User: The target is a NIPSNAP domain-containing protein from Chloroflexota, possibly just one domain of it, and the binder is a nanobody.

Target sequence: MAILQRRIFYGKVGKGAELIEHVRRMDAIMTDHGVVNSMKVLSDFNSGRTDRTDRIVVEFRYDSLSDMESVETQMLTEPGSQKDFDEFVAGLGELIHHSEVEHWRLHS

Starting nanobody: QVQLVESGGGLVQAGGSLRLSCAASGRSFSDYVMGWFRQAPGKERDIVAAIGRILGLTYYADSVKGRFTISRDNAKNTVYLQMNSLKPEDTAVYYCNAFSTEFFSVGGGWSWGQGTQVTVSS

Where does the nanobody sit?

Reply: It lies against the target's helices, including Glu69, Leu76 and Phe85, and reaches neighbouring strand residues such as Arg7. Numbering runs sequentially along each chain, not by an antibody scheme. All structures and binding changes here are computed predictions, not laboratory measurements. Each trial alters the nanobody and is compared with the incumbent, the best design so far.

User: What does the replacement of alanine 50 to tyrosine do? This CDR2 residue only grazes the target's Thr73, Leu76 and Thr77.

Reply: Computed binding goes down, and the complex can no longer be modelled reliably. The space beside the helix probably cannot hold an aromatic ring. The starting design remains the incumbent.

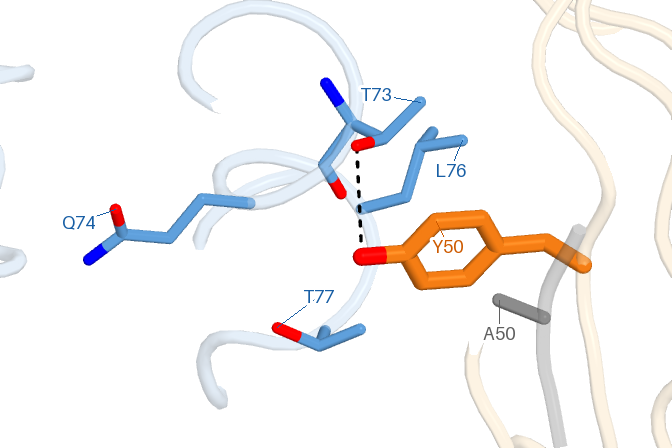
Alanine 50 to tyrosine near target Thr73, Leu76 and Thr77, with the old side chain gray, the new one orange and target residues blue. Here and below, any dashes link polar atoms that lie close in one sampled model; the text follows the consensus of the predictions, so the two can differ.

User: And tyrosine 59 to methionine, where CDR2 rests against target Thr77?

Reply: Computed binding holds about level, so the incumbent stays. Methionine also reaches Thr77, suggesting that this contact does not require a ring. Elsewhere, binder Phe104 loses touch with target Phe85.

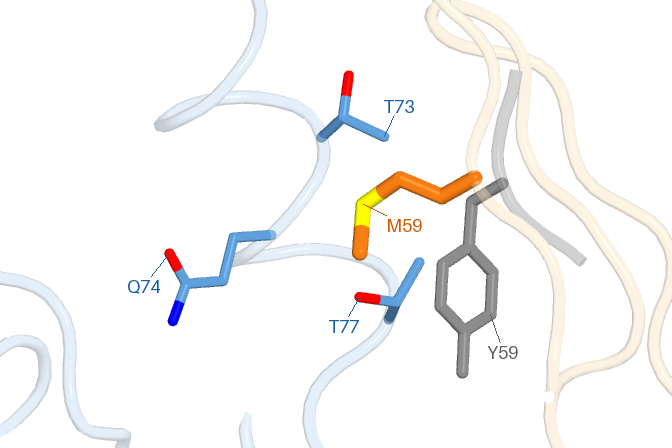
Tyrosine 59 to methionine, with target Thr73, Gln74 and Thr77.

User: What about valine 33 to methionine with leucine 57 to tyrosine? Val33, in CDR1, touches target Leu76. Leu57, in CDR2, lies against target Glu69 and hydrogen-bonds to it through the backbone.

Reply: The pair sends computed binding far down and is dropped. No dependable arrangement emerges. Both side chains grow, so crowding is plausible, but either could be responsible.

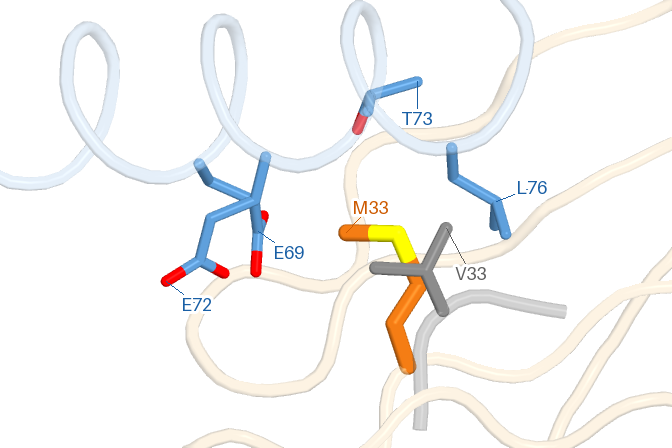
Valine 33 to methionine, with target Glu69, Glu72, Thr73 and Leu76.

User: In CDR3, take threonine 101 to proline with glutamate 102 to aspartate. Thr101 touches target Glu72 and has a backbone hydrogen bond to target Arg7, which Glu102 just brushes.

Reply: Computed binding goes up, making this the incumbent. Pro101 keeps the threonine's contacts, while Asp102 lightly touches target Val101. The contacts hardly explain the gain. Proline may steady the loop, though its effect cannot be separated from the aspartate's.

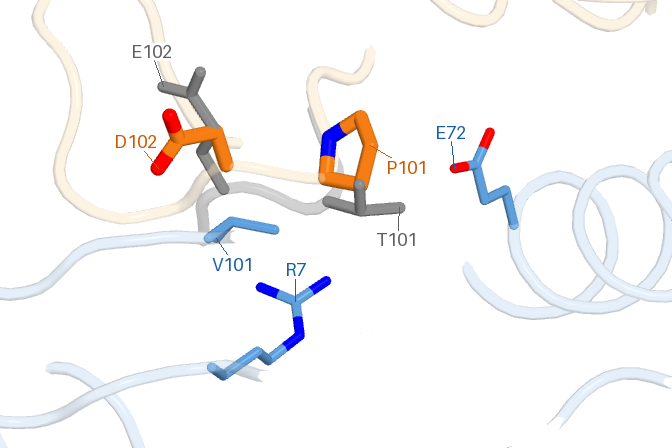
Threonine 101 to proline and glutamate 102 to aspartate, with target Arg7, Glu72 and Val101.

User: Suppose we then change proline 101 to glutamine, at that spot between target Arg7 and Glu72?

Reply: Down goes computed binding, and the proline stays. Glutamine keeps the backbone bond to Arg7 but loses Glu72. Since threonine and proline both touch Glu72, a compact side chain seems to fit better than a long, flexible one.

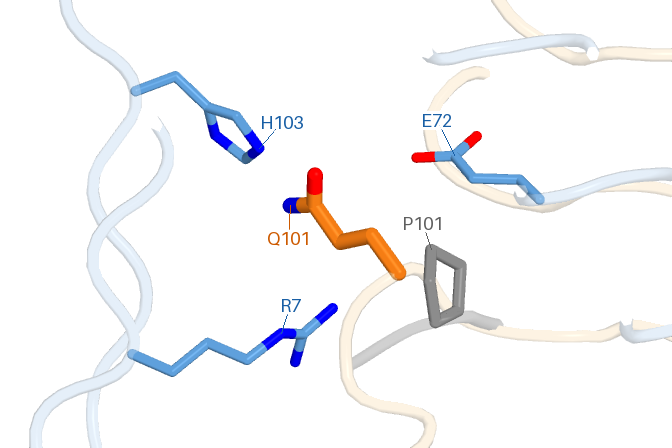
Proline 101 to glutamine, with target Arg7, Glu72 and His103.

User: How does leucine 55 to arginine fare? This CDR2 leucine touches target Leu65, Ser66 and Glu69, with a backbone hydrogen bond to Glu69.

Reply: There is little change in computed binding, and the leucine is retained. Arginine preserves the backbone bond and trades the packing for a hydrogen bond to Ser66. Binder Ile54, Leu57 and Phe103 pick up contacts with target Glu69, Ser70 and Arg7, respectively. The gains and losses may cancel.

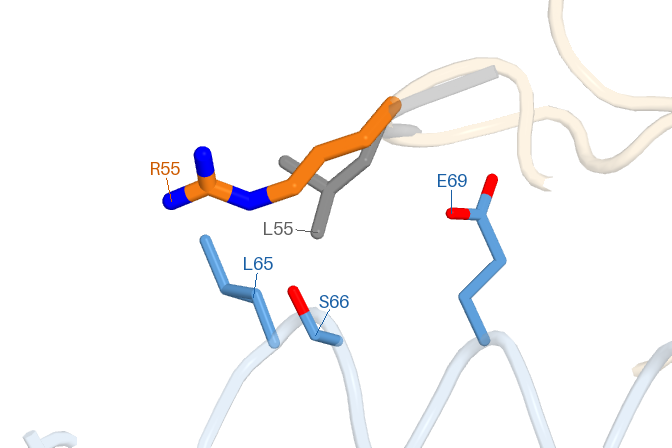
Leucine 55 to arginine, with target Leu65, Ser66 and Glu69.

User: Consider arginine 53 to valine with aspartate 102 to tyrosine. Arg53, in CDR2, has a salt bridge to target Glu72 and a backbone bond to target Glu69. Asp102 skims target Val101.

Reply: Together they bring computed binding down, so neither is kept. Val53 retains the backbone bond but cannot form the salt bridge, while Tyr102 settles against target Val101 and His103. Losing the charge pair is a plausible cost, although the tyrosine could also contribute.

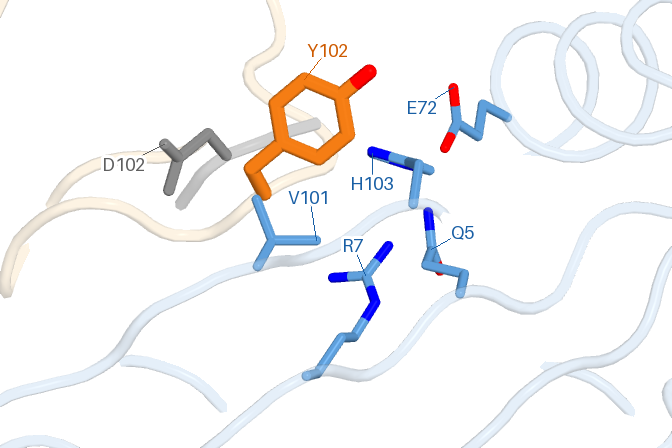
Aspartate 102 to tyrosine, with target Arg7, Glu72, Val101 and His103.

User: What of glycine 52 to leucine with phenylalanine 99 to tyrosine? Gly52, in CDR2, is in faint contact with target Glu69 and Thr73. Phe99, in CDR3, lies against target Met75 and Leu76.

Reply: Computed binding goes down sharply, and the incumbent stands. The nanobody's placement becomes uncertain. Leucine may crowd the helix, or tyrosine's hydroxyl may suit the nonpolar patch poorly; this trial cannot distinguish them.

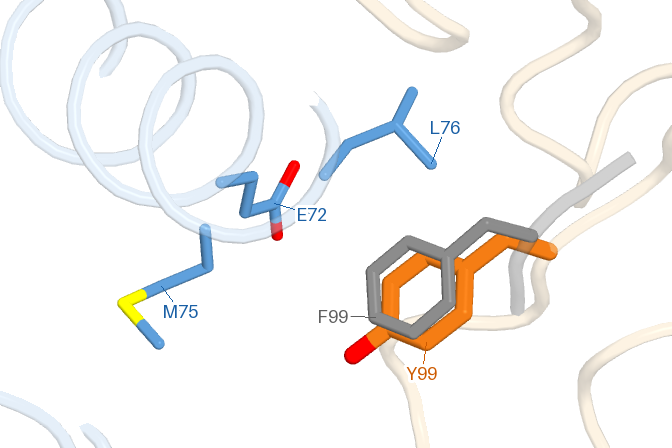
Phenylalanine 99 to tyrosine, with target Glu72, Met75 and Leu76.

User: And glycine 56 to leucine alone? The glycine's backbone hydrogen-bonds to target Glu69.

Reply: That takes computed binding down, so glycine stays. The bond survives and binder Asp102 gains packing against target Val101, leaving the drop unexplained by contacts. This CDR2 turn may need a backbone shape that glycine adopts more easily.

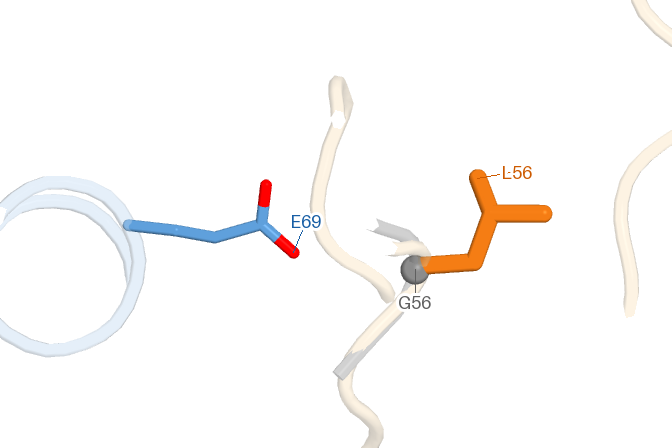
Glycine 56 to leucine, with target Glu69.

User: What if leucine 55 to arginine comes with phenylalanine 99 to asparagine? Leu55 meets target Leu65, Ser66 and Glu69, and Phe99 covers target Met75 and Leu76.

Reply: Computed binding goes a long way down, and the pair is discarded. Arg55 makes the same bonds as before. Asn99 touches Leu76 but not Met75, and the binder's framework Phe37 also loses Leu76. Because the arginine alone is about neutral, asparagine is the likely cause, being too small and polar for this patch.

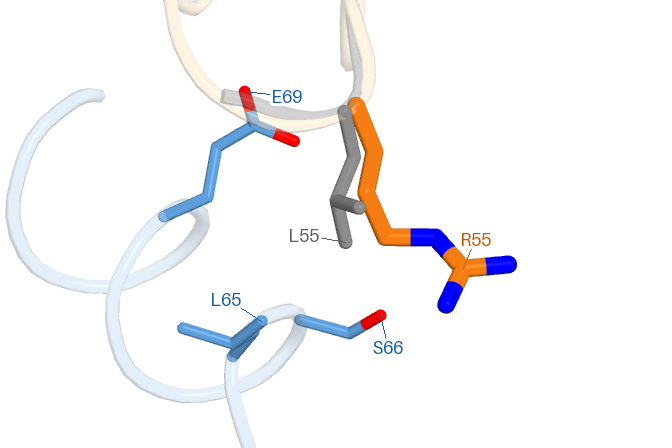
Leucine 55 to arginine, with target Leu65, Ser66 and Glu69.

User: How about glycine 109 to proline? This CDR3 glycine has no consistent contact with the target.

Reply: With proline, computed binding goes up, and this becomes the incumbent. Its ring meets target Val89, probably adding nonpolar contact while stiffening the loop. The gain comes even though binder Phe103 leaves target Phe85 and binder Asp102, lying against target Val101, nears the like charge of target Glu72.

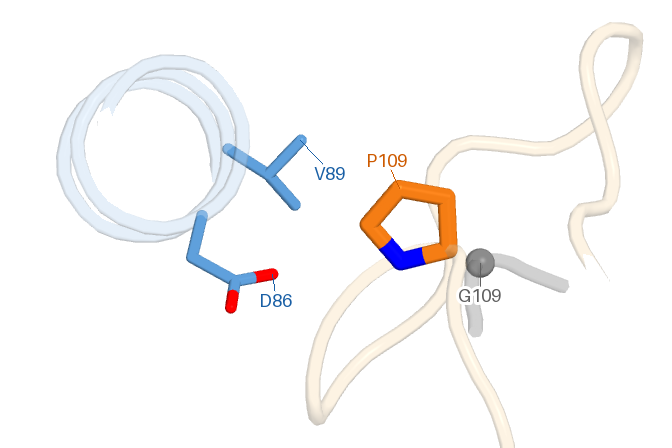
Glycine 109 to proline, with target Asp86 and Val89.

User: Take leucine 55 to proline with glycine 108 to serine. Leu55 has its backbone bond to target Glu69 and also touches Leu65 and Ser66 there. Gly108, in CDR3, grazes target Val89.

Reply: Computed binding goes steeply down, so both are left behind. The predictions offer no trustworthy complex. Proline lacks the backbone NH that could donate a hydrogen bond to Glu69, which makes it a suspect, but serine is not cleared.

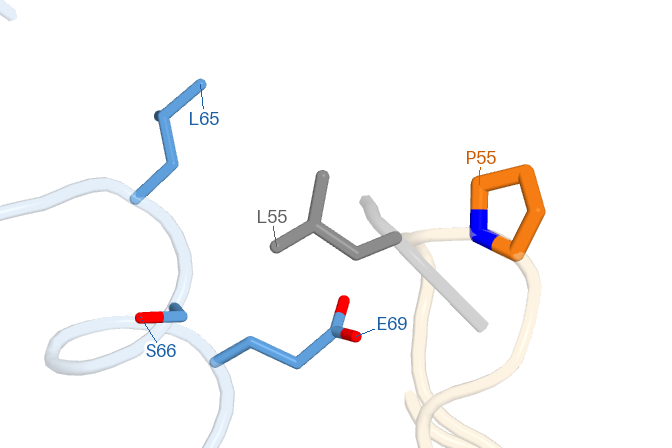
Leucine 55 to proline, with the variant laid onto the earlier design's pose beside target Leu65, Ser66 and Glu69.

User: What happens with tryptophan 110 to phenylalanine? In the incumbent, this CDR3 tryptophan touches only target Gln82.

Reply: Computed binding goes up, and the replacement joins the incumbent. Phe110 contacts target Leu76 and Phe85 as well as Gln82, and binder Asn97 gains contact with Leu76. The smaller ring probably nestles more closely among these helical residues.

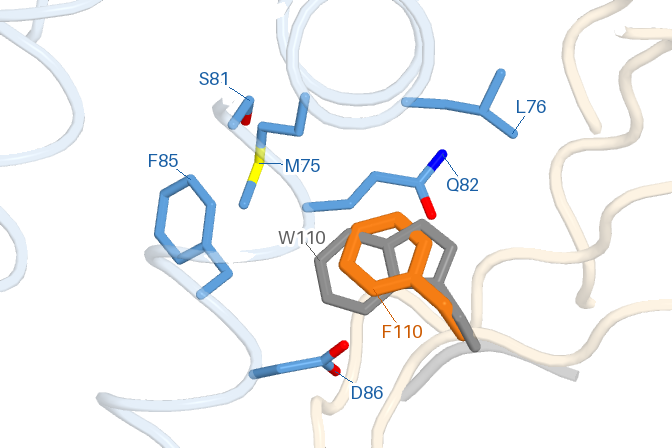
Tryptophan 110 to phenylalanine, with target Leu76, Gln82 and Phe85.

User: And glycine 35 to serine with leucine 55 to proline? Gly35, in CDR1, brushes target Leu76, while Leu55 still meets target Leu65, Ser66 and Glu69.

Reply: The result is a large step down in computed binding, with no reliable placement, and the incumbent is unchanged. Pro55 is common to this pair and the earlier one, strengthening the suspicion that it disrupts the loop around Glu69. It is not tested alone, however, and Ser35 could crowd Leu76.

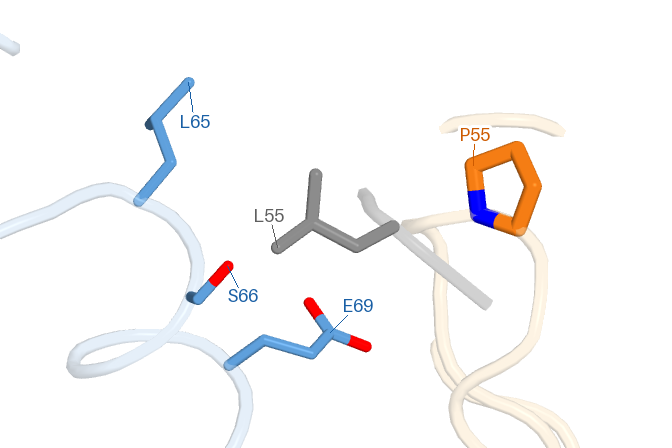
Leucine 55 to proline, with target Leu65, Ser66 and Glu69.

User: What about phenylalanine 103 to leucine? This CDR3 ring now makes no lasting target contact.

Reply: Computed binding is essentially unchanged, so phenylalanine stays. Leu103 reaches target Arg7, Met26 and Phe85, but binder Phe110 loses target Leu76. New contacts in one part of the loop may come at the expense of another.

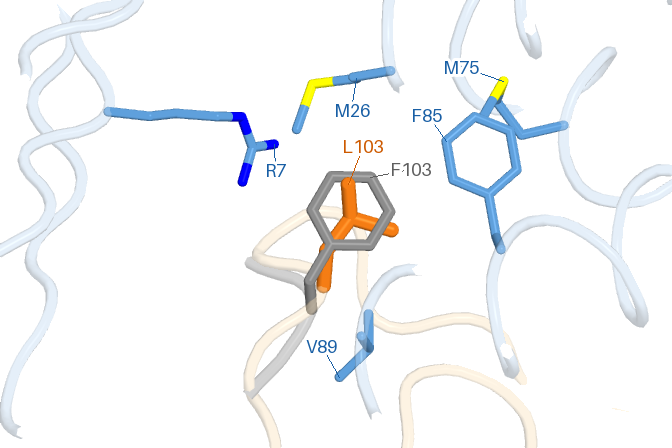
Phenylalanine 103 to leucine, with target Arg7, Met26 and Phe85.

User: Consider phenylalanine 99 to arginine with proline 109 to alanine. Phe99 now touches target Glu72, Met75 and Leu76, and Pro109 touches target Val89.

Reply: Computed binding goes down heavily, and neither is adopted. Arg99 keeps Leu76 and hydrogen-bonds to target Gln82, but gives up Glu72 and Met75. Ala109 loses Val89. Binder Phe37 and Asn97 both lose Leu76, and Asn97 loses its bond to Gln82, although binder Phe103 and Phe104 find new contacts. Disturbed nonpolar packing is the likely cost, and either replacement could contribute.

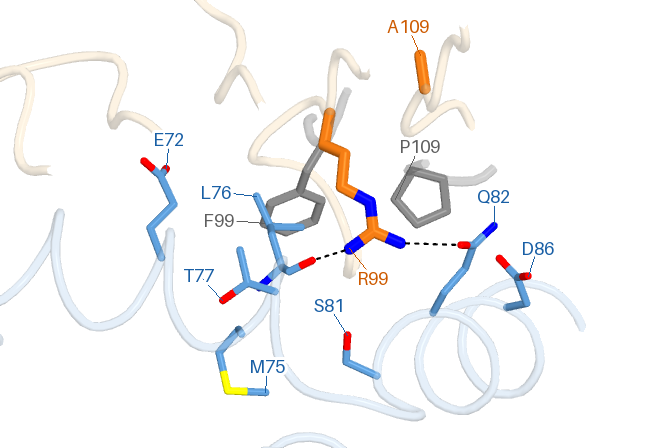
Phenylalanine 99 to arginine and proline 109 to alanine, with target Glu72, Met75, Leu76 and Gln82.

User: How does leucine 57 to isoleucine compare? The leucine lies against target Ser66 and Glu69, with a backbone bond to the latter.

Reply: It leaves computed binding about where it is, and the incumbent holds. Isoleucine reproduces those contacts, as might be expected from its similar size and chemistry, though binder Asn97 slips off target Leu76.

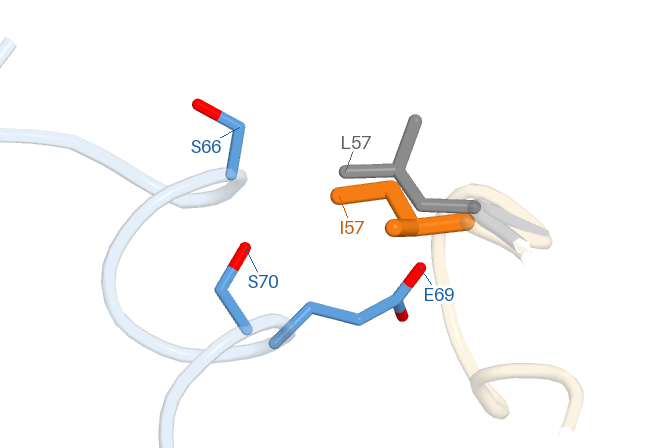
Leucine 57 to isoleucine, with target Ser66, Glu69 and Ser70.

User: And phenylalanine 110 to valine, where the ring meets target Leu76, Gln82 and Phe85?

Reply: Computed binding goes far down, so the ring is kept. Valine makes no stable target contact. Binder Asn97, Phe99 and Pro109 lose target Leu76, Glu72 and Val89, respectively, and new contacts from binder Val33 and Phe103 do not compensate. Valine seems too short to fill a space that phenylalanine fits better than the bulkier tryptophan.

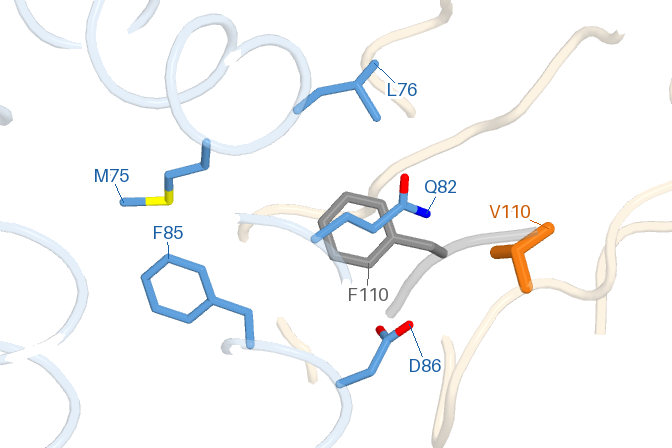
Phenylalanine 110 to valine, with target Leu76, Gln82 and Phe85.

User: What about isoleucine 54 to serine with phenylalanine 104 to isoleucine? Ile54, in CDR2, touches target Leu65 and has a backbone bond to target Glu69. Phe104, in CDR3, sits against target Phe9, Val89 and Leu92.

Reply: This pair moves computed binding down and is not kept. Ser54 preserves the old contacts, whereas Ile104 loses its hold on the target. Binder Asn97 and Phe99 also shed contacts, while Asp102 and Phe103 gain some. That points toward the missing ring, though the serine's share is unknown.

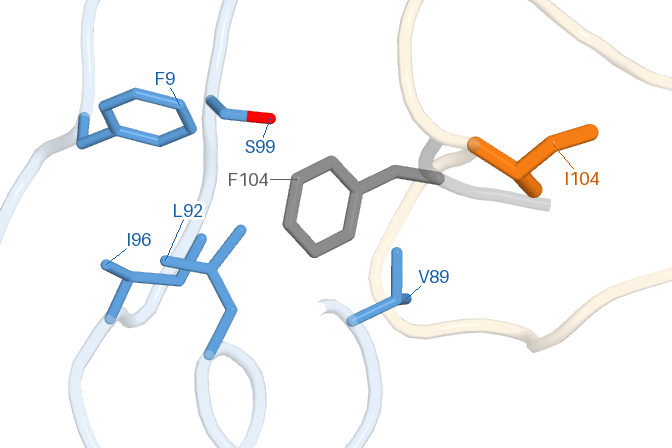
Phenylalanine 104 to isoleucine, with target Phe9, Val89 and Leu92.

User: Which design is best overall?

Reply: It is the incumbent carrying threonine 101 to proline, glutamate 102 to aspartate, glycine 109 to proline and tryptophan 110 to phenylalanine, all in CDR3. Computed binding goes up greatly from the start, and the interface is predicted with confidence.

Final nanobody: QVQLVESGGGLVQAGGSLRLSCAASGRSFSDYVMGWFRQAPGKERDIVAAIGRILGLTYYADSVKGRFTISRDNAKNTVYLQMNSLKPEDTAVYYCNAFSPDFFSVGGPFSWGQGTQVTVSS

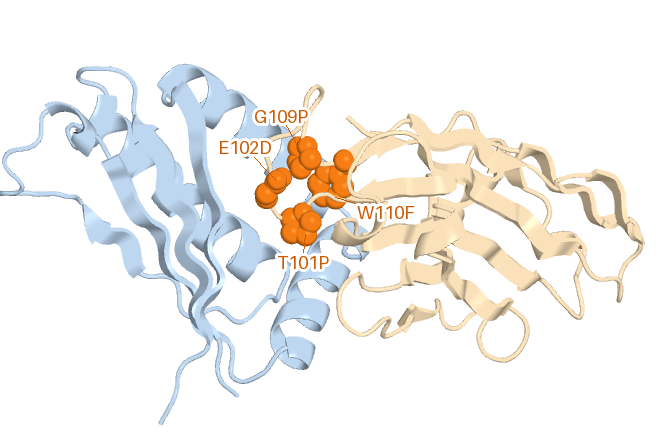
The whole final complex, with the target pale blue, the binder pale orange and side chains that differ from the start shown as orange spheres.

User: So what does this target want from a binder?

Reply: The predictions favor nonpolar cover around target Leu76, supplied by binder Val33, Phe37, Phe99 and Phe110. Position 110 has the clearest preference, with phenylalanine ahead of both tryptophan and valine. Phenylalanine also looks best at 99, against target Met75, and probably at 104, against target Phe9, Val89 and Leu92, though those positions change only in paired replacements. Proline suits 109, beside target Val89, and a compact residue such as proline suits 101, whose backbone bonds to target Arg7.

They also favor a CDR2 whose backbone, from 53 to 57, hydrogen-bonds to target Glu69, with glycine at 56 and probably arginine at 53 to pair with target Glu72. There is some freedom elsewhere: arginine at 55, isoleucine at 57, methionine at 59 and leucine at 103 each leave computed binding about level.

The predictions argue against bulk at 50 or 56, glutamine at 101 and a small side chain at 110. On the less direct evidence of paired replacements, they also argue against proline at 55 and polar or charged residues at 99.